Engineer: The target is a mucin-16-like protein from Phasianidae: MRCRSRVLRHGFLSCRSVRQGDNTGVDLVCSYRKEPSSPDLDRVGLYHEVSNKTRAISRLGPYSLDRTSLYVNGYNEQPVTQPVTPTPTRPPTTPPGLERFTVNLTITNLPYDSDLHVPHSAKLNTTQRVMTTLLNRLLKDTSIGPSFLGCATTAFRYG
The starting minibinder is: SVKIDAKEMLSYLANKEGVSEDEAYDIIEKSPSKRDYNLIKEFLISKGVSKSEAKLVDDAEVLQFESNFQFFLLLFNN

Structure prediction before any mutation:
């Protein structure tokens, strides 16, 4: 993409250009400790807690979100496809007492950058660090907070 | 949760730099120095941000948000 104009904004140069298909999809896997006898993850309840804490799926920290893009362990309140693809939310190699679930969302103010696929690139490392910090803080303040262990990004996608 | 007040952050920076709040804002938005990043981190820590989280302030250069000030303000506000 060629920058059509350079705009000096707030102490740094930025390109002000027409954006087409520039959103970034983010996939994460999150973990929590589960007692063997406790109920399974309430993904619907957690979805609504995340929705509330992101102002109806509009913002996560400085990142703007696509309001229709949030999936918590495959659940979205406005389903496009049902049933959800049988992707294991608990792979066979999950350690005992540890449970995992997925979170998927799309950021609308982070244009996709191929450096997000380059191992150890500054863009990848930095974006991963900020995203996991923000989501971890959010999830710590939910019903799973006491048992929550953390999230890690698994992919950034052209979105 | 931490609440970061925009006016309070600017007043802190302006006082430490010996400049007006408008000039402090311009410095942060145009070309913040290493000292400026450190002052922002010190301010955030004084508001309850952990030292490890405050290091995200340094990520502004890599991420290149349209506004450094908005990045710092929104990063830790709930």
């Amino acid at each position: 993409m060629r920058c059509r104009s350079r705009v000096l904004r707030h102490g740094f140069l930025s390109c002000r250009s027409v954006r087409q298909g520039d959103n970034t999809g983010v996939d994460l896997v999150c973990s929590y400790r589960k007692e063997p006898s406790s109920p399974d993850l309430d993904r619907v309840g957690l979805y609504h807690e995340v929705s509330n804490k992101t102002r109806a799926i509009s913002r996560l920290g400085p990142y703007s979100l696509d309001r229709t893009s949030l999936y918590v362990n495959g659940y979205n309140e406005q389903p496009v496809t049902q049933p959800v693809t049988p992707t294991p939310t608990r792979p066979p190699t999950t350690p005992p007492g540890l449970e995992r679930f997925t979170v998927n969302l799309t950021i609308t103010n982070l244009p996709y950058d191929s450096d997000l696929h380059v191992p150890h690139s500054a863009k990848l490392n930095t974006t991963q660090r900020v995203m996991t910090t923000l989501l971890n803080r959010l999830l710590k303040d939910t019903s799973i907070g006491p048992s929550f262990l953390g999230c890690a990004t698994t992919a950034f996608r052209y979105g | 949760s931490v609440k970061i007040d925009a006016k309070e952050m600017l007043s802190y920076l302006a006082n430490k730099e010996g400049v007006s709040e408008d000039e402090a804002y311009d410095i942060i938005e145009k070309s913040p120095s290493k000292r400026d990043y450190n002052l922002i981190k010190e301010f955030l820590i004084s508001k309850g941000v952990s030292k490890s989280e405050a290091k995200l302030v340094d990520d502004a250069e890599v991420l290149q948000f349209e506004s450094n000030f908005q990045f710092f303000l929104l990063l830790f506000n709930n």

Analyst: However plausible, the structures and binding effects here are all computed, not measured.

Engineer: The binder's loop residue Phe65 rests against the target's Pro62 and Tyr63. Were the binder to carry F65E, how would it fare?

Analyst: Likely far worse than the start. The binder shifts, and Glu65 only grazes the target's Asn109. A charged side chain is probably a poor substitute for an aromatic ring against proline and tyrosine.

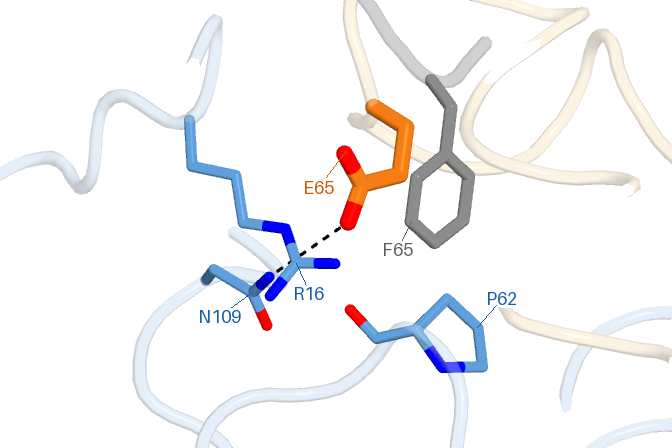
F65E near target Arg16, Pro62 and Asn109, with the old binder overlaid on the new pose, the old side chain gray, the new one orange and target residues blue. These views use one predicted model apiece and draw its polar contacts as dashes; some don't hold up in repeat predictions, and the text doesn't count them.

Engineer: Val62, in the binder's helix 4, touches the target's Ala122 and Thr126. How would V62I change engagement?

Analyst: It is predicted to weaken it. Isoleucine keeps the same partners, but the binder moves, suggesting there is little room for extra bulk.

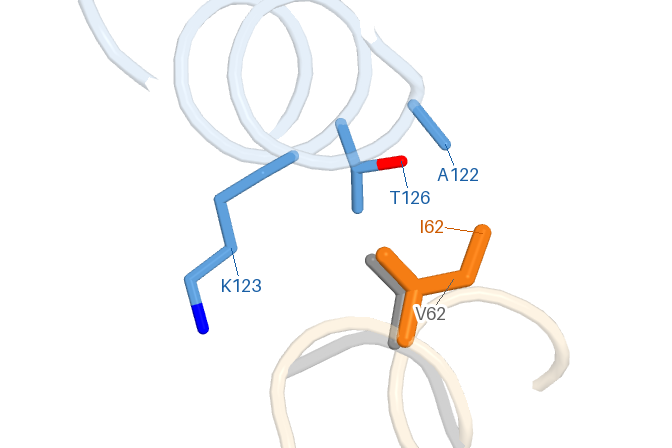
V62I beside target Ala122, Lys123 and Thr126.

Engineer: Asn68, in binder helix 5, has no lasting target contact. Is N68D good or bad news for binding?

Analyst: Bad news, in the prediction. Aspartate finds no steady partner either, and the binder shifts. The contacts don't explain the loss.

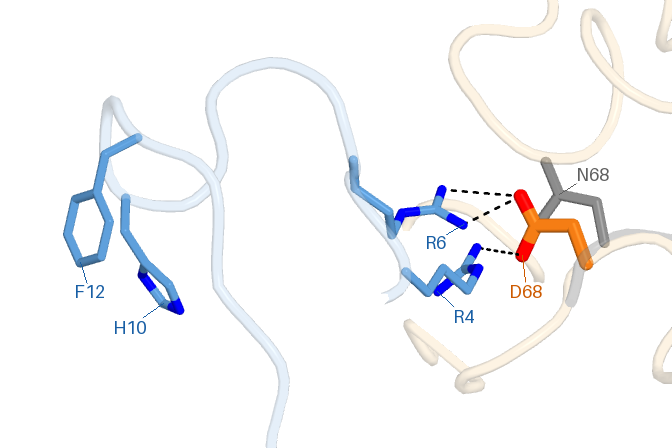
N68D with target Arg4, Arg6, His10 and Phe12.

Engineer: Leu74, in binder helix 5, leans on the target's Pro62. How would a binder with L74I fare?

Analyst: Likely far worse, with no reliable placement on the target. The two side chains are the same size, so leucine's shape may be what matters.

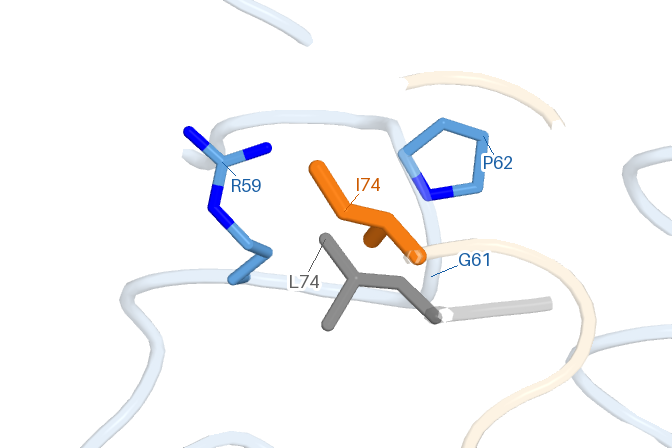
L74I beside target Arg59, Gly61 and Pro62.

Engineer: Glu29, in binder helix 2, just brushes the target's Arg9. What would E29T do to engagement?

Analyst: It is expected to weaken it greatly, leaving the bound arrangement uncertain. So light a contact hardly explains that, though glutamate's charge or its preference for helices could matter.

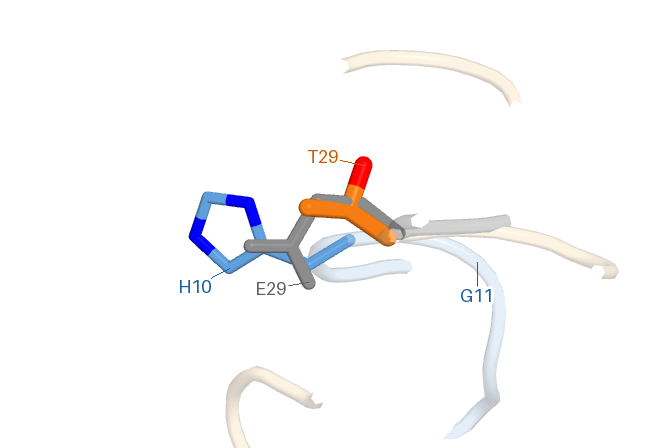
E29T overlaid on the earlier pose, near target His10 and Gly11.

Engineer: Back to the binder's Phe65, against target Pro62 and Tyr63. What kind of news is F65W?

Analyst: Bad news for predicted binding. Tryptophan keeps those partners and reaches the target's Asn109, but the binder repositions. The larger ring presumably fits less comfortably, despite the added contact.

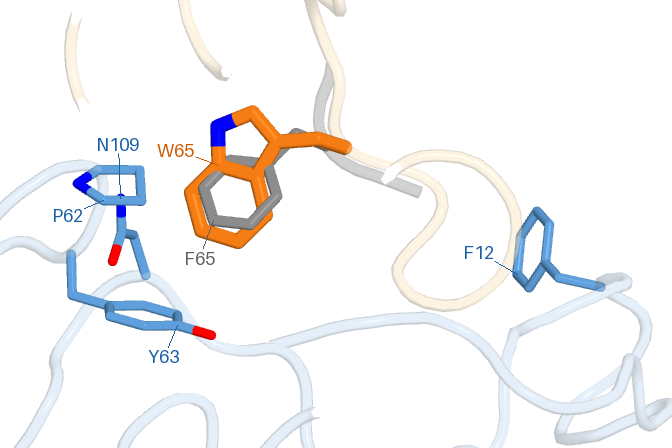
F65W among target Phe12, Pro62, Tyr63 and Asn109.

Engineer: Leu56, in binder helix 4, lies against Arg129, Val130 and Thr133 on a target helix. How would L56A compare with the start?

Analyst: Likely far worse, and no dependable pose emerges. Alanine is probably too short to cover that surface.

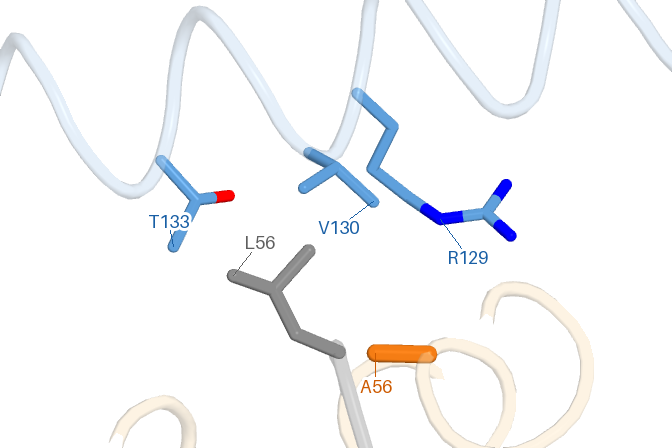
L56A facing target Arg129, Val130 and Thr133.

Engineer: The binder's loop residue Ser67 has no consistent partner on the target. How would S67Q affect engagement?

Analyst: It sharply weakens modelled engagement. Glutamine gains no steady contact, while the binder shifts and its Phe65 leaves the target's Pro62. The mutation may disturb the loop that presents that ring.

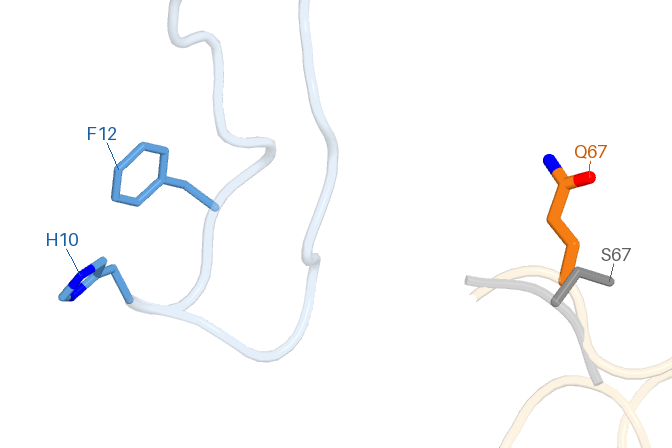
S67Q with target His10 and Phe12.

Engineer: F65T replaces the binder's ring on target Pro62 and Tyr63 with a small polar group. Is that good or bad news?

Analyst: Bad news, as computed. Threonine makes no lasting contact, and the binder moves. Taken with glutamate and tryptophan, this suggests the site prefers a nonpolar ring of phenylalanine's size.

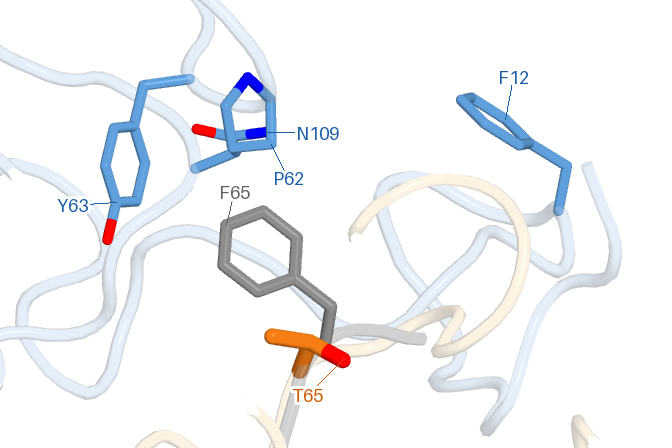
F65T with target Phe12, Pro62, Tyr63 and Asn109.

Engineer: Take the binder's Leu56 again, on target Arg129, Val130 and Thr133. Were it to carry L56N, how would the binder do?

Analyst: Likely far worse, with no trustworthy placement. Asparagine is close to leucine in size but polar, so the position seems to need nonpolar character as well as reach.

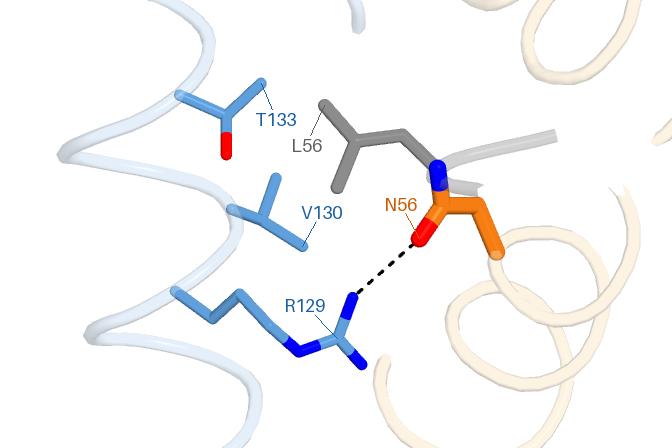
L56N facing target Arg129, Val130 and Thr133.

Engineer: How would N68G, at the binder's helix 5 asparagine with no steady target partner, change engagement?

Analyst: It is predicted to weaken it severely, and the pose becomes uncertain. Contacts offer no explanation. Since aspartate also loses ground, asparagine may support the binder's local shape.

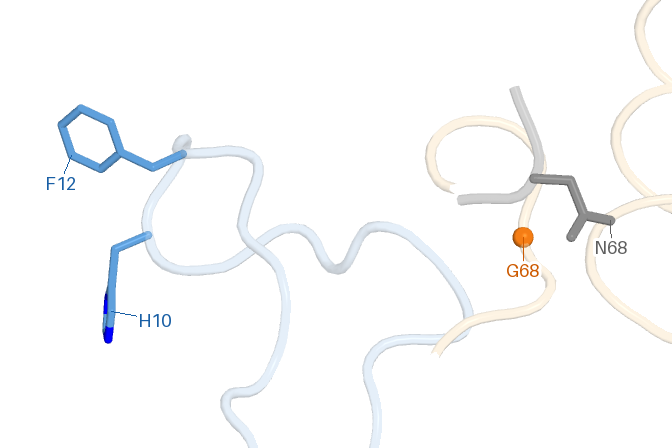
N68G with target His10 and Phe12.

Engineer: E29W puts a large ring where the binder's Glu29 skims target Arg9. What is the news for binding?

Analyst: Very bad, by the prediction, with no convincing bound arrangement. Like threonine, tryptophan removes a negative charge that may help attract this arginine-rich stretch of the target.

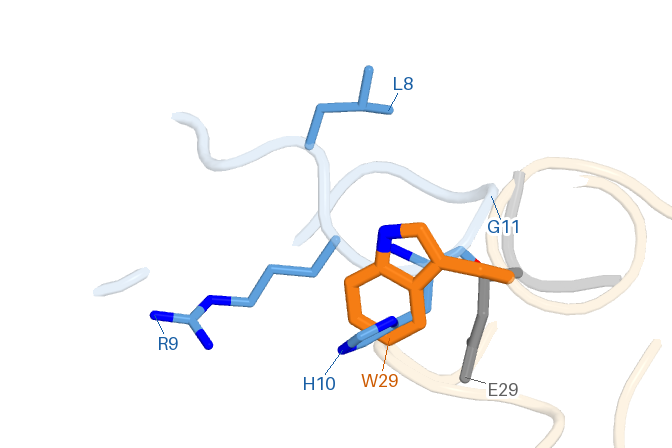
E29W overlaid on the earlier pose, near target Leu8, Arg9, His10 and Gly11.

Engineer: How would the binder fare with L74W, enlarging its leucine on target Pro62?

Analyst: Likely far worse, and it cannot be placed with confidence. Both a reshaped and an enlarged side chain do poorly here, which points to a close fit around leucine.

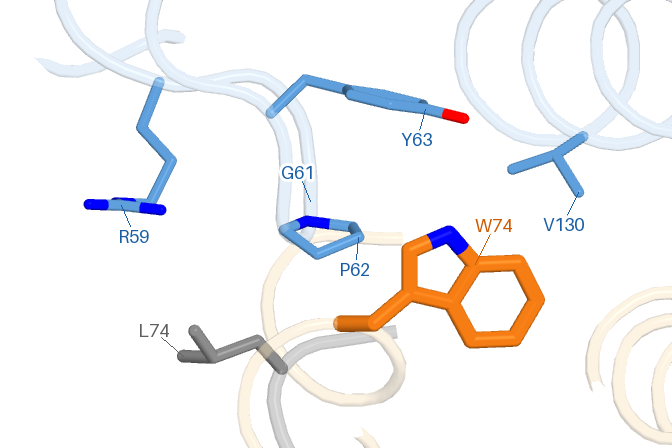
L74W overlaid on the earlier pose, near target Pro62, Tyr63 and Val130.

Engineer: And E29Y, at the binder's glancing contact with target Arg9: how does engagement respond?

Analyst: It is expected to fall steeply, again without a reliable pose. Small and large neutral replacements fare alike, so charge is a plausible reason, though the contacts don't establish it.

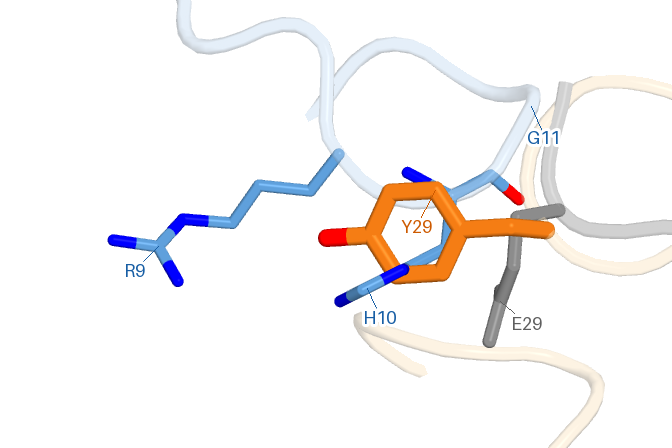
E29Y overlaid on the earlier pose, near target Arg9, His10 and Gly11.

Engineer: Leu75, in binder helix 5, touches the target's Pro62. Is L75Y good or bad news?

Analyst: Good news for predicted binding, and this becomes the best design so far. Tyr75 lies against the target's Val130, Thr133 and Leu134, with a backbone hydrogen bond to Arg137. As the binder shifts, its Phe71 reaches target Val130, and its Val62 meets target Lys123 through packing and a backbone hydrogen bond. The binder's Leu56 and Asp59 give up some packing. The ring's broad contact with the target helix probably outweighs that cost.

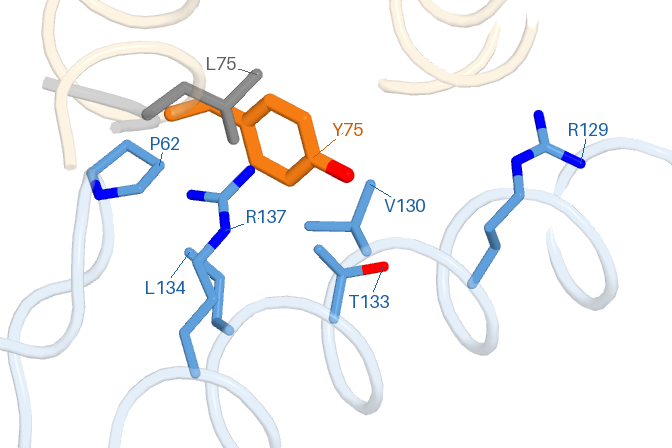
L75Y among target Pro62, Val130, Thr133, Leu134 and Arg137.

Engineer: With L75Y carried forward, the next step is Y75F, removing the hydroxyl from the ring on target Val130, Thr133 and Leu134. How would that fare?

Analyst: Likely on par with the best design so far, so tyrosine stays. The pose shifts, but phenylalanine keeps those contacts and the backbone hydrogen bond to target Arg137, and also touches target Pro62. The ring appears to matter more than the hydroxyl.

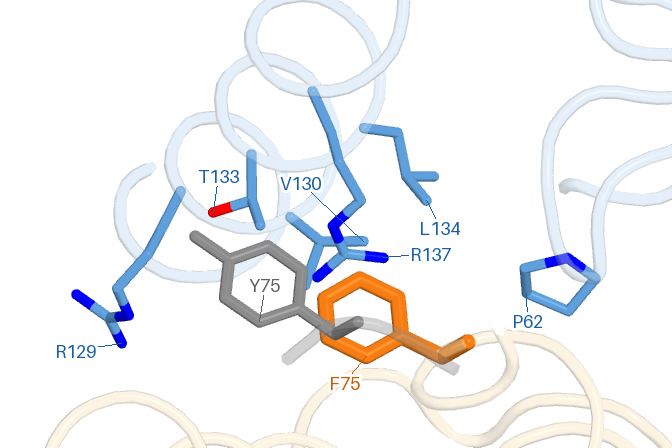
Y75F among target Pro62, Val130, Thr133, Leu134 and Arg137.

Engineer: The binder's Val62 now touches target Ala122 and Lys123, with a backbone hydrogen bond to the latter. How would V62S change engagement?

Analyst: It is predicted to strengthen it, making L75Y+V62S the best design so far. Serine stays against Ala122 and hydrogen bonds to the target's Thr126. The binder's Gln64 now hydrogen bonds to Lys123, and its Leu63 reaches target Thr127. Given isoleucine's earlier result, this spot probably suits a small side chain that can pair with threonine's hydroxyl.

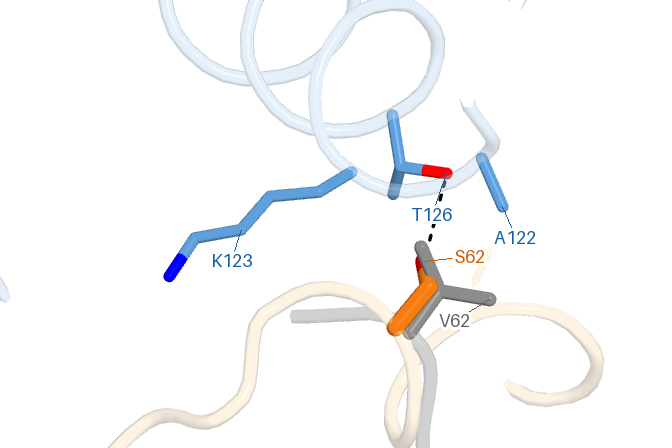
V62S beside target Ala122, Lys123 and Thr126, with the old binder overlaid on the new pose.

Engineer: In that design, Phe71 of binder helix 5 contacts target Pro62 and Val130. What kind of news is F71L?

Analyst: Very bad news for modelled binding, and no dependable pose remains. Leucine may lack the reach and flat face needed to span the target's loop and helix.

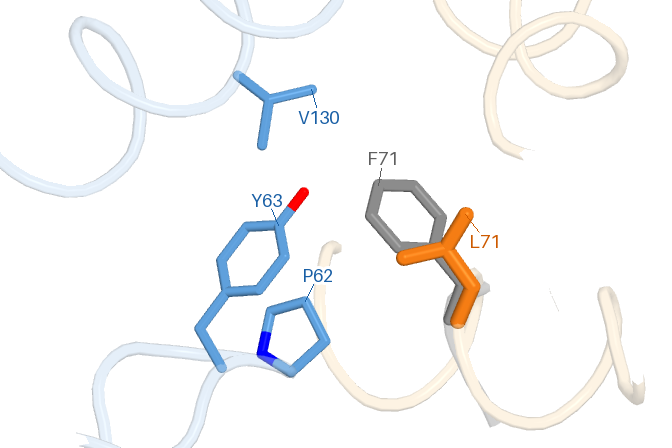
F71L overlaid on the earlier pose, near target Pro62, Tyr63 and Val130.

Engineer: Which design is best overall?

Analyst: L75Y+V62S, predicted to bind far better than the start, with a confidently modelled interface: SVKIDAKEMLSYLANKEGVSEDEAYDIIEKSPSKRDYNLIKEFLISKGVSKSEAKLVDDAESLQFESNFQFFLLYFNN

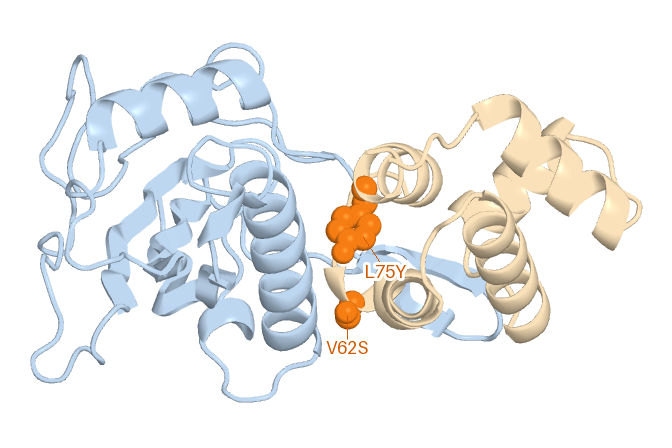
The whole final complex, with the target pale blue, the binder pale orange and the side chains changed by L75Y+V62S as orange spheres.

Engineer: What does this target want from a binder?

Analyst: The predictions favor nonpolar cover over the target's Pro62 and Tyr63 loop and the helix face around its Val130. On the binder, that means phenylalanine at 65 and 71, leucine at 56, 63 and 74, and tyrosine or phenylalanine at 75. They also favor polar partners along that helix: binder Ser62 for target Thr126, binder Gln64 for target Lys123, and binder Asp59 in a salt bridge with target Arg129. The case for positions 59, 63 and 64 rests on modelled contacts alone.

They argue against shrinking Leu56 or Phe71, putting polar groups at 56 or 65, enlarging 62, 65 or 74, or swapping Leu74 for isoleucine. They also favor keeping the binder's Glu29, Ser67 and Asn68, where mutations cost predicted binding even though these residues have little or no contact with the target.